User: A phenylalanine sits beside an arginine in a loop of my target, a glutaredoxin domain-containing protein from Actinomycetota. How does my 81-residue minibinder meet this site?

Target: MSNVILYSAAGCPLCAKYKTLLSQKGIRYEERDTSAKPALLNELAAKGIRQVPTVFVGDKHVAGFRPTALLELLPA

Starting binder: SSLPARLQARAVRIMSRLFDLQEEIYPKASPKDLRRVMRIMSDASTIVSDALDTDDVKELRRALRRLNKLLRRIERIRRAV

Co-folded model of the target and the binder:
Amino acid sequence: MSNVILYSAAGCPLCAKYKTLLSQKGIRYEERDTSAKPALLNELAAKGIRQVPTVFVGDKHVAGFRPTALLELLPA
Amino acid sequence: SSLPARLQARAVRIMSRLFDLQEEIYPKASPKDLRRVMRIMSDASTIVSDALDTDDVKELRRALRRLNKLLRRIERIRRAV
């Protein structure tokens, strides 16, 4: 798995903001679209997470749109 | 930082609080309350996204007023559950 995974949904404007941020930083990431595969919501729920967007960086994560917290986890 | 940047940062902080409140409400809430919360989150997400795309102070202040209204609404739901 890559070190960065974005859980997203269709029609989610803050998910789009995260995609722009990650792309602008040159961060490669795997997108997991919960609208395309609703079972992905079960993966989040098993971890106690109900928000999209959510970004995993290795074994850490940021639930919801919290760009300062996300930038602190991302490589320079 | 500029005034528009500071207002945008406030919008993002309100959104972060909305996510925290959503997490507090979710395990306790009825299906009706969850639909109300999800509508609040959807509206707030759009407002914040638009706020991040503008430097117009008047638009940003309006966005903050709308976000604060949504914040008060979700707080009332939290207290009722």

Expert: The binder's first helix lies against target loop residues Arg50, Gln51, Gly64, Phe65 and Arg66, also reaching Leu14 and Pro67. Its second helix covers target Pro13, Leu14, Lys17 and Phe65. However plausible, all structures and binding effects here are computed, not measured. Each candidate makes substitutions in the parent sequence, the best binder so far.

User: Binder Ser16 hydrogen-bonds to target Arg66, and binder Glu23 to target Gln51. Do p.Ser16Ala and p.Glu23Lys, in the first helix, make it stick better?

Expert: No, predicted binding is far worse, and no reliable pose emerges. Losing hydrogen bonds while adding positive charge near the target's arginines may be responsible.

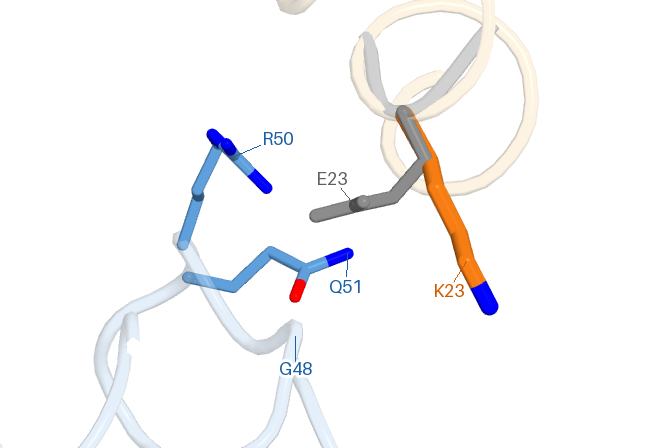
Here p.Glu23Lys is overlaid on the parent pose, with the old side chain gray, the new orange, and target Arg50 and Gln51 blue. Dashes in these pictures mark polar contacts in a single prediction; the text counts only contacts that most of the models share.

User: Binder Tyr26 rests against target Arg50. Say whether p.Tyr26Ile raises binding when p.Glu23Arg also replaces the glutamate at target Gln51.

Expert: It doesn't; predicted binding drops sharply, leaving the placement uncertain. Charge repulsion at position 23 is again plausible, though not isolated.

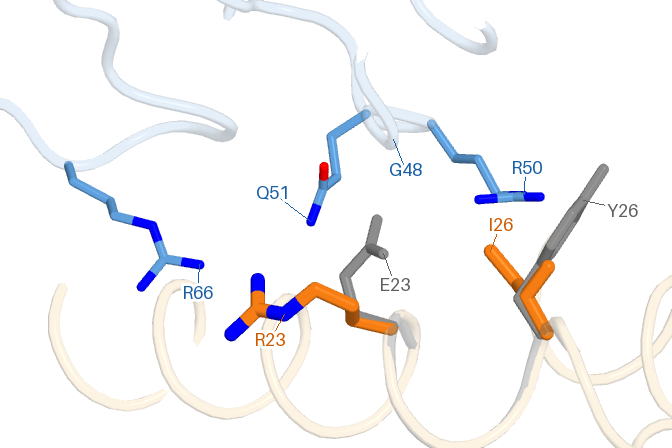
Both p.Glu23Arg and p.Tyr26Ile are overlaid on the parent pose near target Arg50, Gln51 and Arg66.

User: Binder Met15 and Ser45 touch target Leu14, while binder Phe19 covers target Gln51, Gly64 and Phe65. Should p.Met15Tyr, p.Phe19His and p.Ser45Ile enhance or reduce affinity?

Expert: They are expected to reduce it greatly, with no dependable pose. Larger side chains from both helices may crowd target Leu14, or histidine may suit the loop poorly.

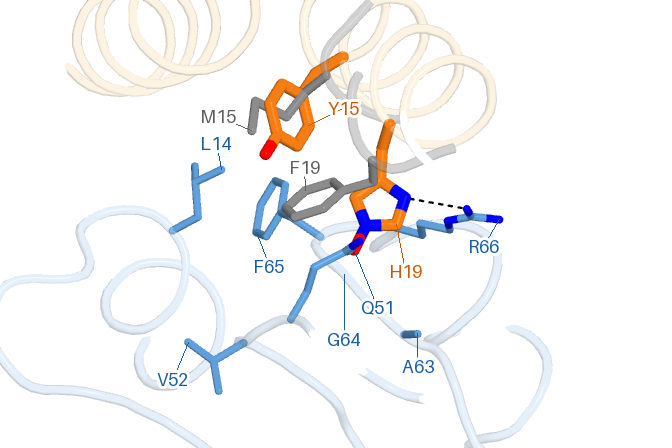
Both p.Phe19His and p.Met15Tyr appear with target Leu14, Gln51 and Phe65.

User: Binder Ser16 and Tyr26 meet target Arg66 and Arg50 respectively, and binder Thr46 grazes target Pro13. Do p.Ser16Glu, p.Tyr26Glu and p.Thr46Ile improve binding?

Expert: Yes, predicted binding improves, and this becomes the parent sequence. Binder Glu16 lies against target Arg66 and Pro67, while positions 26 and 46 keep their neighbours. The acids probably complement the arginines, but no substitution can take sole credit.

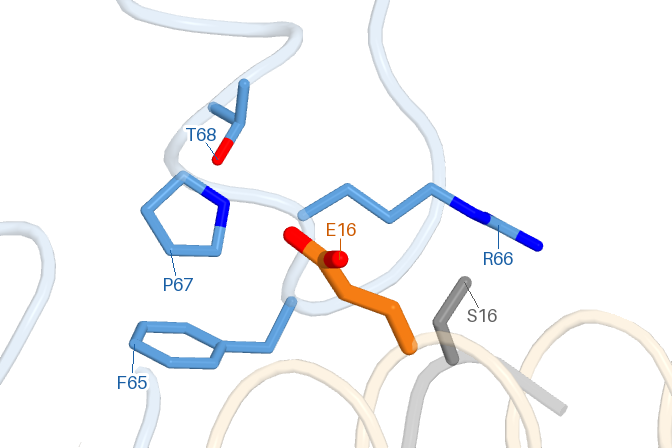
The substitution p.Ser16Glu appears beside target Arg66 and Pro67.

User: Binder Phe19 covers the loop, its backbone now hydrogen-bonded to target Gln51. Say whether p.Phe19Tyr raises binding.

Expert: It doesn't; modelled binding is flat, so phenylalanine stays. Tyrosine keeps the packing but trades that bond for one to the backbone of target Phe65. Binder Glu23 gains a hydrogen bond to target Gln51, and binder Glu26 a salt bridge to target Arg50, without evident net benefit.

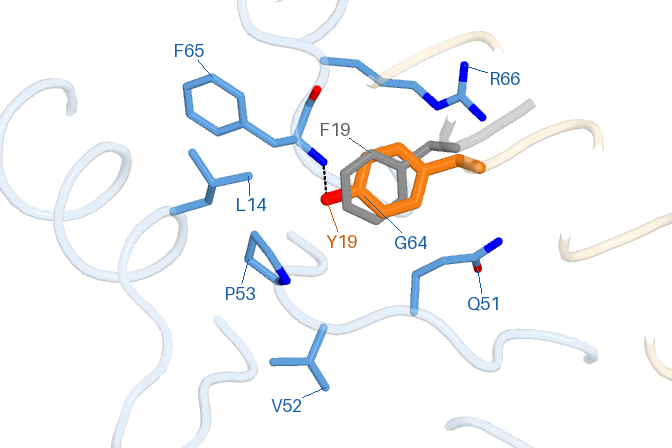
The substitution p.Phe19Tyr appears with target Gln51, Gly64 and Phe65.

User: In the parent sequence, Glu23 touches target Gln51 and forms a salt bridge with target Arg66. Is p.Glu23Asn expected to enhance or reduce affinity?

Expert: It is expected to enhance it, and is carried forward. Binder Asn23 gives up the bridge and hydrogen-bonds to target Gln51. A short, neutral amide may pair more comfortably with that glutamine.

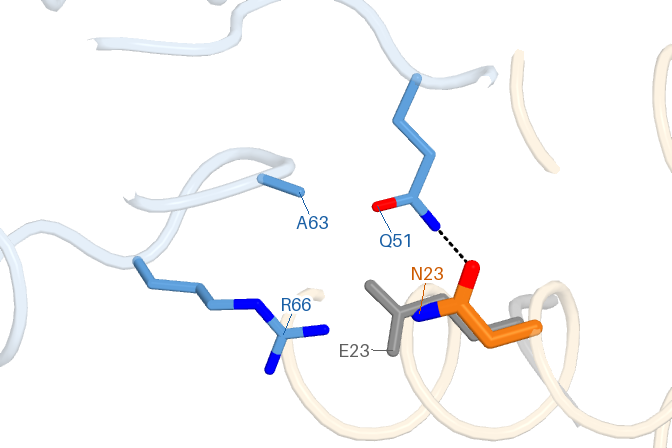
The substitution p.Glu23Asn appears with target Gln51 and Arg66.

User: Binder Met15 touches target Leu14, binder Phe19 the loop, and binder Ser49 target Pro13. Do p.Met15Val, p.Phe19Asn and p.Ser49Leu tighten binding?

Expert: No, computed binding is much weaker, with no convincing pose. The shorter residues may lose reach, or leucine may crowd the proline.

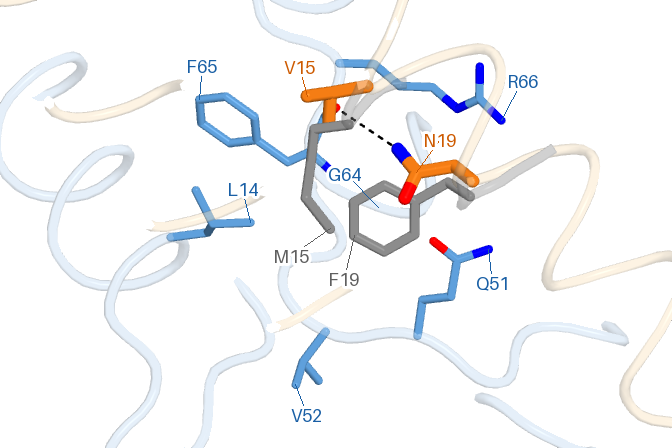
Both p.Phe19Asn and p.Met15Val appear with target Leu14, Gln51 and Phe65.

User: Binder Gln22 hydrogen-bonds to target Gln51, and binder Leu52 sits against target Lys17 and Phe65. Say whether p.Gln22His with p.Leu52Trp raises binding.

Expert: It doesn't; predicted binding falls steeply. Binder His22 has no lasting contact, and binder Trp52 meets target Phe65 and Pro67. Although binder Glu16 gains a salt bridge to target Arg66, binder Val12 loses target Pro67, and binder Phe19 loses target Gly64 and Phe65. The bulky indole may displace the first helix, though histidine could also contribute.

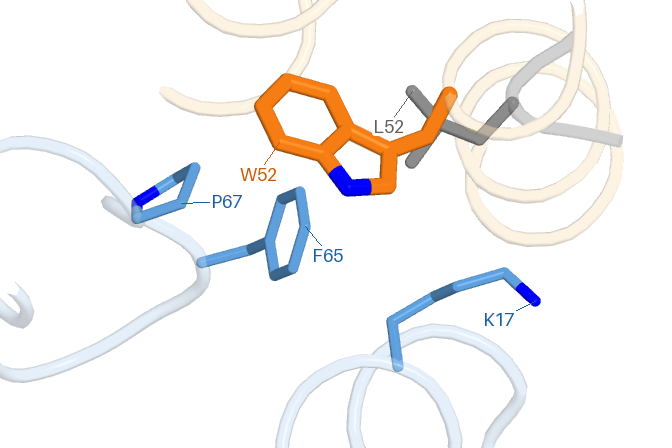
The substitution p.Leu52Trp appears with target Lys17, Phe65 and Pro67.

User: Target Arg66 touches binder Glu16 and forms a salt bridge with binder Asp20, beside binder Phe19 on the loop. Should p.Glu16His, p.Phe19His and p.Asp20Tyr enhance or reduce affinity?

Expert: A large reduction is expected, and the pose is unresolved. Stripping both acids from the arginine is a likely cost, inseparable here from the change at 19.

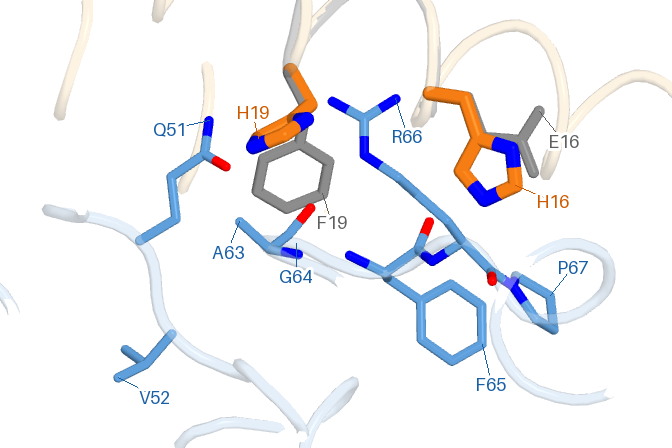
Both p.Phe19His and p.Glu16His are overlaid on the parent pose near target Gln51, Phe65 and Arg66.

User: Binder Asn68, in the third helix, has no persistent target contact. Does p.Asn68Asp make the binder stick better?

Expert: No, predicted binding stays roughly where it was, and the parent sequence stands. Aspartate also finds no partner, presumably being too distant.

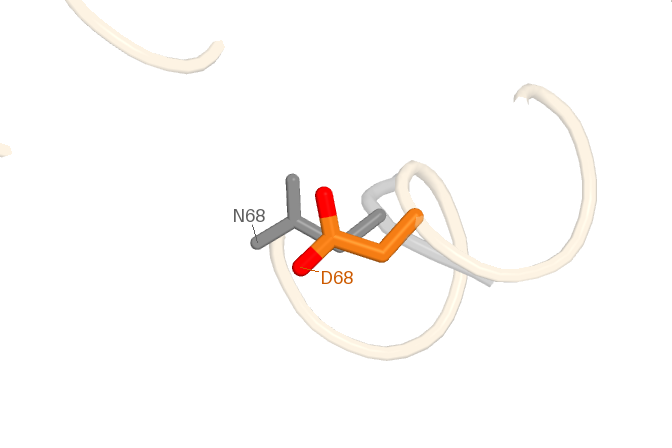
The substitution p.Asn68Asp appears with no target residue nearby.

User: Binder Glu16 and Asp20 engage target Arg66, and binder Gln22 bonds to target Gln51. Say whether p.Glu16Gln, p.Asp20Tyr and p.Gln22Asn raise binding.

Expert: They don't; modelled binding is far lower, without a trustworthy pose. Binder Phe19 is intact this time, adding suspicion to the lost acids, although shortening residue 22 may also hurt.

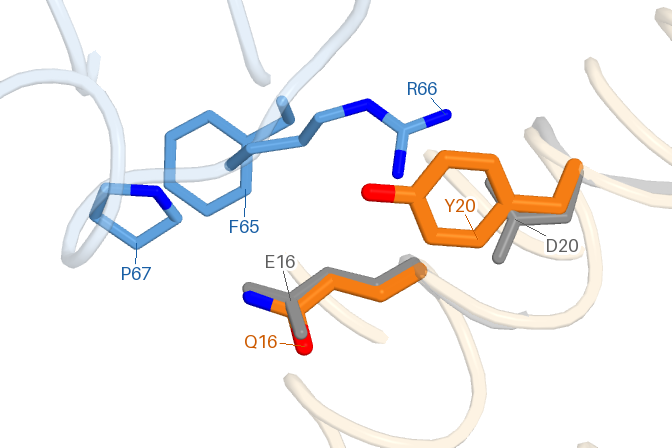
Both p.Glu16Gln and p.Asp20Tyr are overlaid on the parent pose near target Arg66.

User: Binder Val12 contacts target Pro67, and binder Ile46 brushes target Pro13. Are p.Val12Phe and p.Ile46Trp expected to enhance or reduce affinity?

Expert: They are expected to reduce it severely. No clear arrangement emerges, perhaps because one or both rings lack room against the rigid prolines.

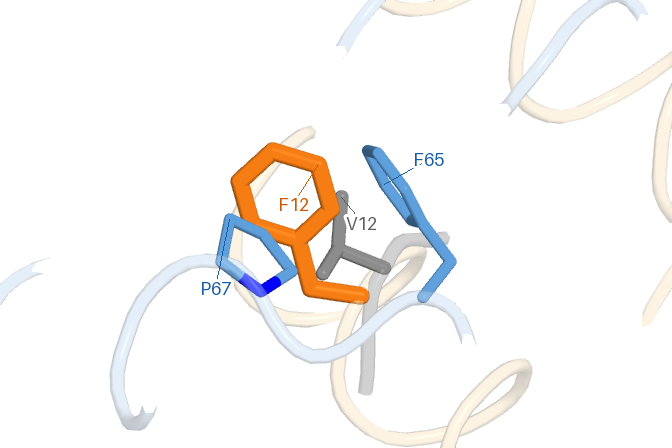
The substitution p.Val12Phe appears with target Phe65 and Pro67.

User: Binder Phe19 covers target Gln51, Gly64 and Phe65, while Met38, in the binder's second helix, has no regular partner. Do p.Phe19Gln and p.Met38Ala improve binding?

Expert: Yes, predicted binding improves, and both enter the parent sequence. Binder Gln19 keeps the packing and its backbone bond to target Gln51, adding a hydrogen bond to the backbone of target Phe65. Holding both bonds, unlike tyrosine, may explain the gain. Binder Ala38 stays off the interface, but its contribution cannot be excluded.

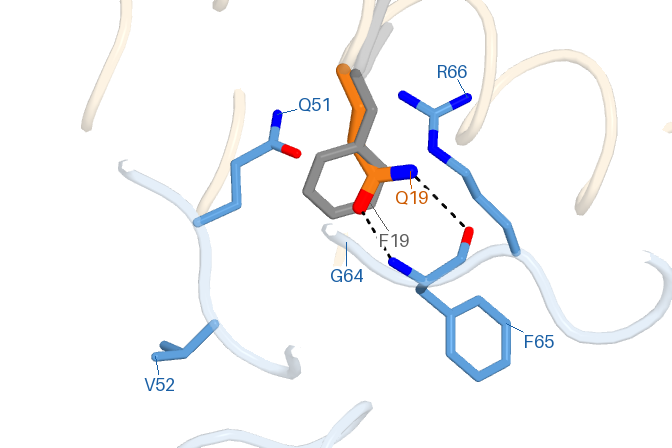
The substitution p.Phe19Gln appears with target Gln51, Gly64 and Phe65.

User: Binder Glu26 now only skims target Arg50. Say whether p.Glu26Lys raises binding.

Expert: It doesn't; it lowers predicted binding. Lysine also skims the arginine, but binder Gln19 and Gln22 lose their hydrogen bonds to target Gln51. Repulsion at the edge may unsettle these neighbours.

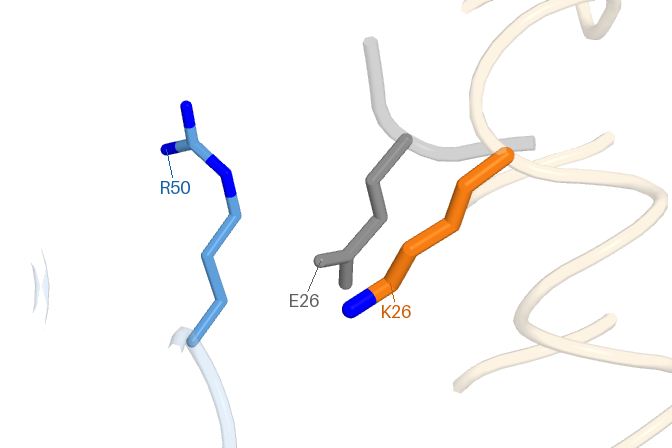
The substitution p.Glu26Lys appears beside target Arg50.

User: Binder Pro27 has no stable contact, and binder Ser45 touches target Leu14. Should p.Pro27Glu and p.Ser45Met enhance or reduce affinity?

Expert: They are expected to do neither, and are not kept. Binder Glu27 remains unengaged, while binder Met45 reaches target Pro13 and Leu14. The wider contact brings no apparent advantage.

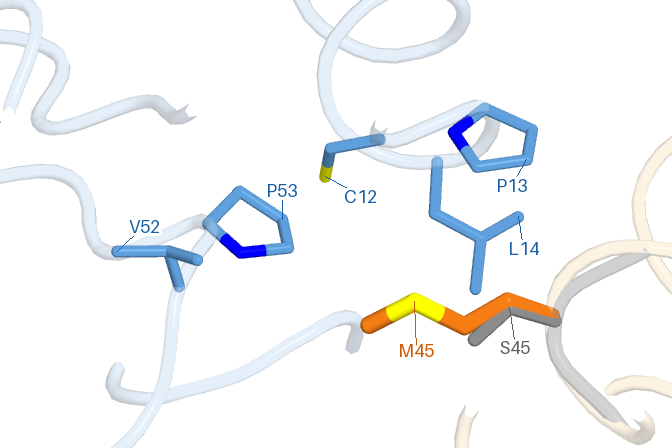
The substitution p.Ser45Met appears with target Pro13 and Leu14.

User: Binder Glu16, Ser45 and Ser49 touch target Arg66, Leu14 and Pro13 respectively. Do p.Glu16Gln, p.Ser45Ile and p.Ser49Ile strengthen binding?

Expert: No, computed binding is far worse, and the candidate cannot be placed reliably. Since methionine is tolerated at 45, branching there, crowding at 49 or the lost charge seems likelier than size at 45 alone.

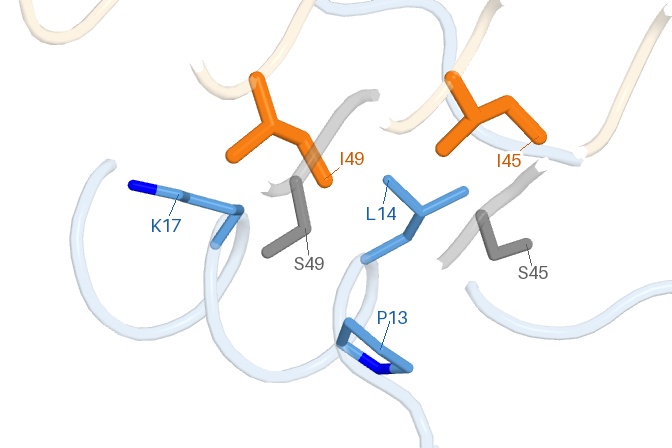
Both p.Ser49Ile and p.Ser45Ile appear with target Pro13, Leu14 and Lys17.

User: Binder Val12 meets target Phe65 and Pro67, binder Glu26 grazes target Arg50, and Arg78, in the binder's third helix, lacks a target partner. Say whether p.Val12Thr, p.Glu26Ala and p.Arg78Lys raise binding.

Expert: They don't; predicted binding is flat, so the parent sequence stays. Threonine keeps only target Pro67, alanine touches target Arg50, and lysine remains unengaged, while binder Leu52 loses target Lys17. Threonine's valine-like shape may suffice, and the acid at 26 seems dispensable.

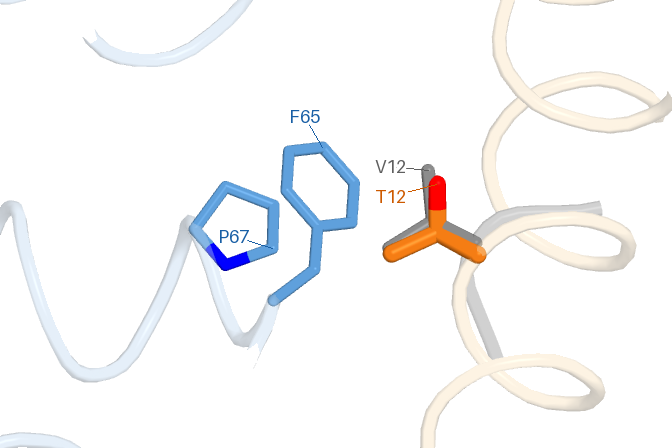
The substitution p.Val12Thr appears with target Phe65 and Pro67.

User: Binder Met15 and Glu16 contact target Leu14 and Arg66 respectively, and binder Asp53 forms a salt bridge with target Lys17. Should p.Met15Ile, p.Glu16Lys and p.Asp53Gly enhance or reduce affinity?

Expert: A steep reduction is expected, with no settled pose. Reversing one charge and removing another probably suits this basic surface badly, and glycine may also loosen the helix.

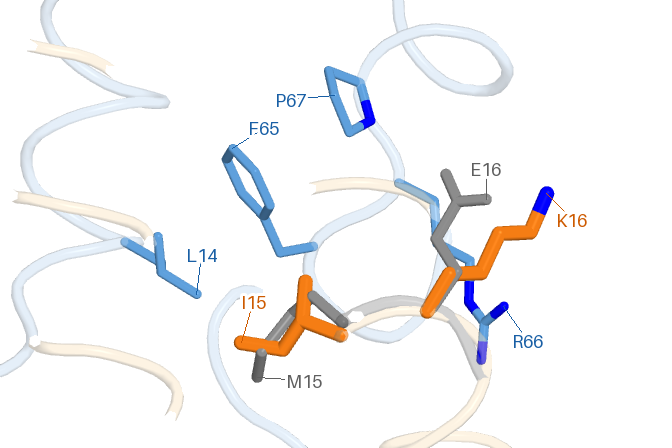
Both p.Glu16Lys and p.Met15Ile are overlaid on the parent pose near target Leu14 and Arg66.

User: Binder Gln19 nestles against the loop, bonding to target Gln51 and Phe65. Does p.Gln19Val make the binder stick better?

Expert: No, predicted binding is far worse. Valine touches only target Arg66, binder Gln22 loses its bond to target Gln51, and binder Leu52 leaves target Phe65. Binder Glu16 picks up target Pro67 and hydrogen bonds to target Thr68. This suggests that the binder shifts when a short, branched residue cannot span the loop.

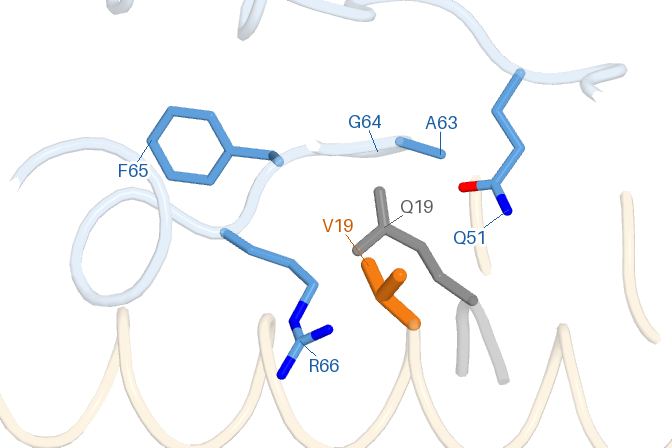
The substitution p.Gln19Val appears with target Gln51, Phe65 and Arg66.

User: Which design comes out best?

Expert: It carries p.Ser16Glu, p.Phe19Gln, p.Glu23Asn, p.Tyr26Glu, p.Met38Ala and p.Thr46Ile. It is predicted to bind far better than the start, with a confidently modelled interface.

Final binder: SSLPARLQARAVRIMERLQDLQNEIEPKASPKDLRRVARIMSDASIIVSDALDTDDVKELRRALRRLNKLLRRIERIRRAV

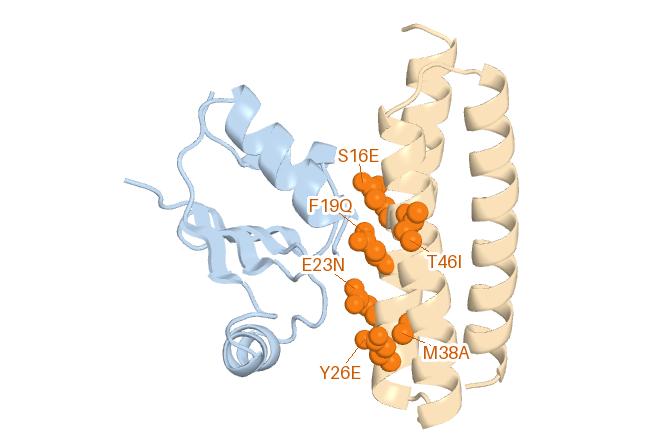
The final complex shows the target pale blue, the binder pale orange, and the changed side chains as orange spheres.

User: What does this target want from a binder?

Expert: The predictions favor amides facing the target loop: glutamine at binder position 19, spanning target Gln51, Gly64 and Phe65, with binder Gln22 and Asn23 bonding to target Gln51. They also favor acids at binder positions 16 and 20 for target Arg66, and at 53 for target Lys17. Moderately sized hydrophobic residues at binder positions 12, 15, 48 and 52 cover target Leu14, Phe65 and Pro67, with a small serine at 49 against target Pro13.

They disfavor valine at binder position 19 and lysine at 26. Less certainly, because those substitutions come in groups, they argue against positive charge at 16 or 23, large rings at 12, 15, 20, 46 or 52, and branched hydrophobic residues at 45 or 49.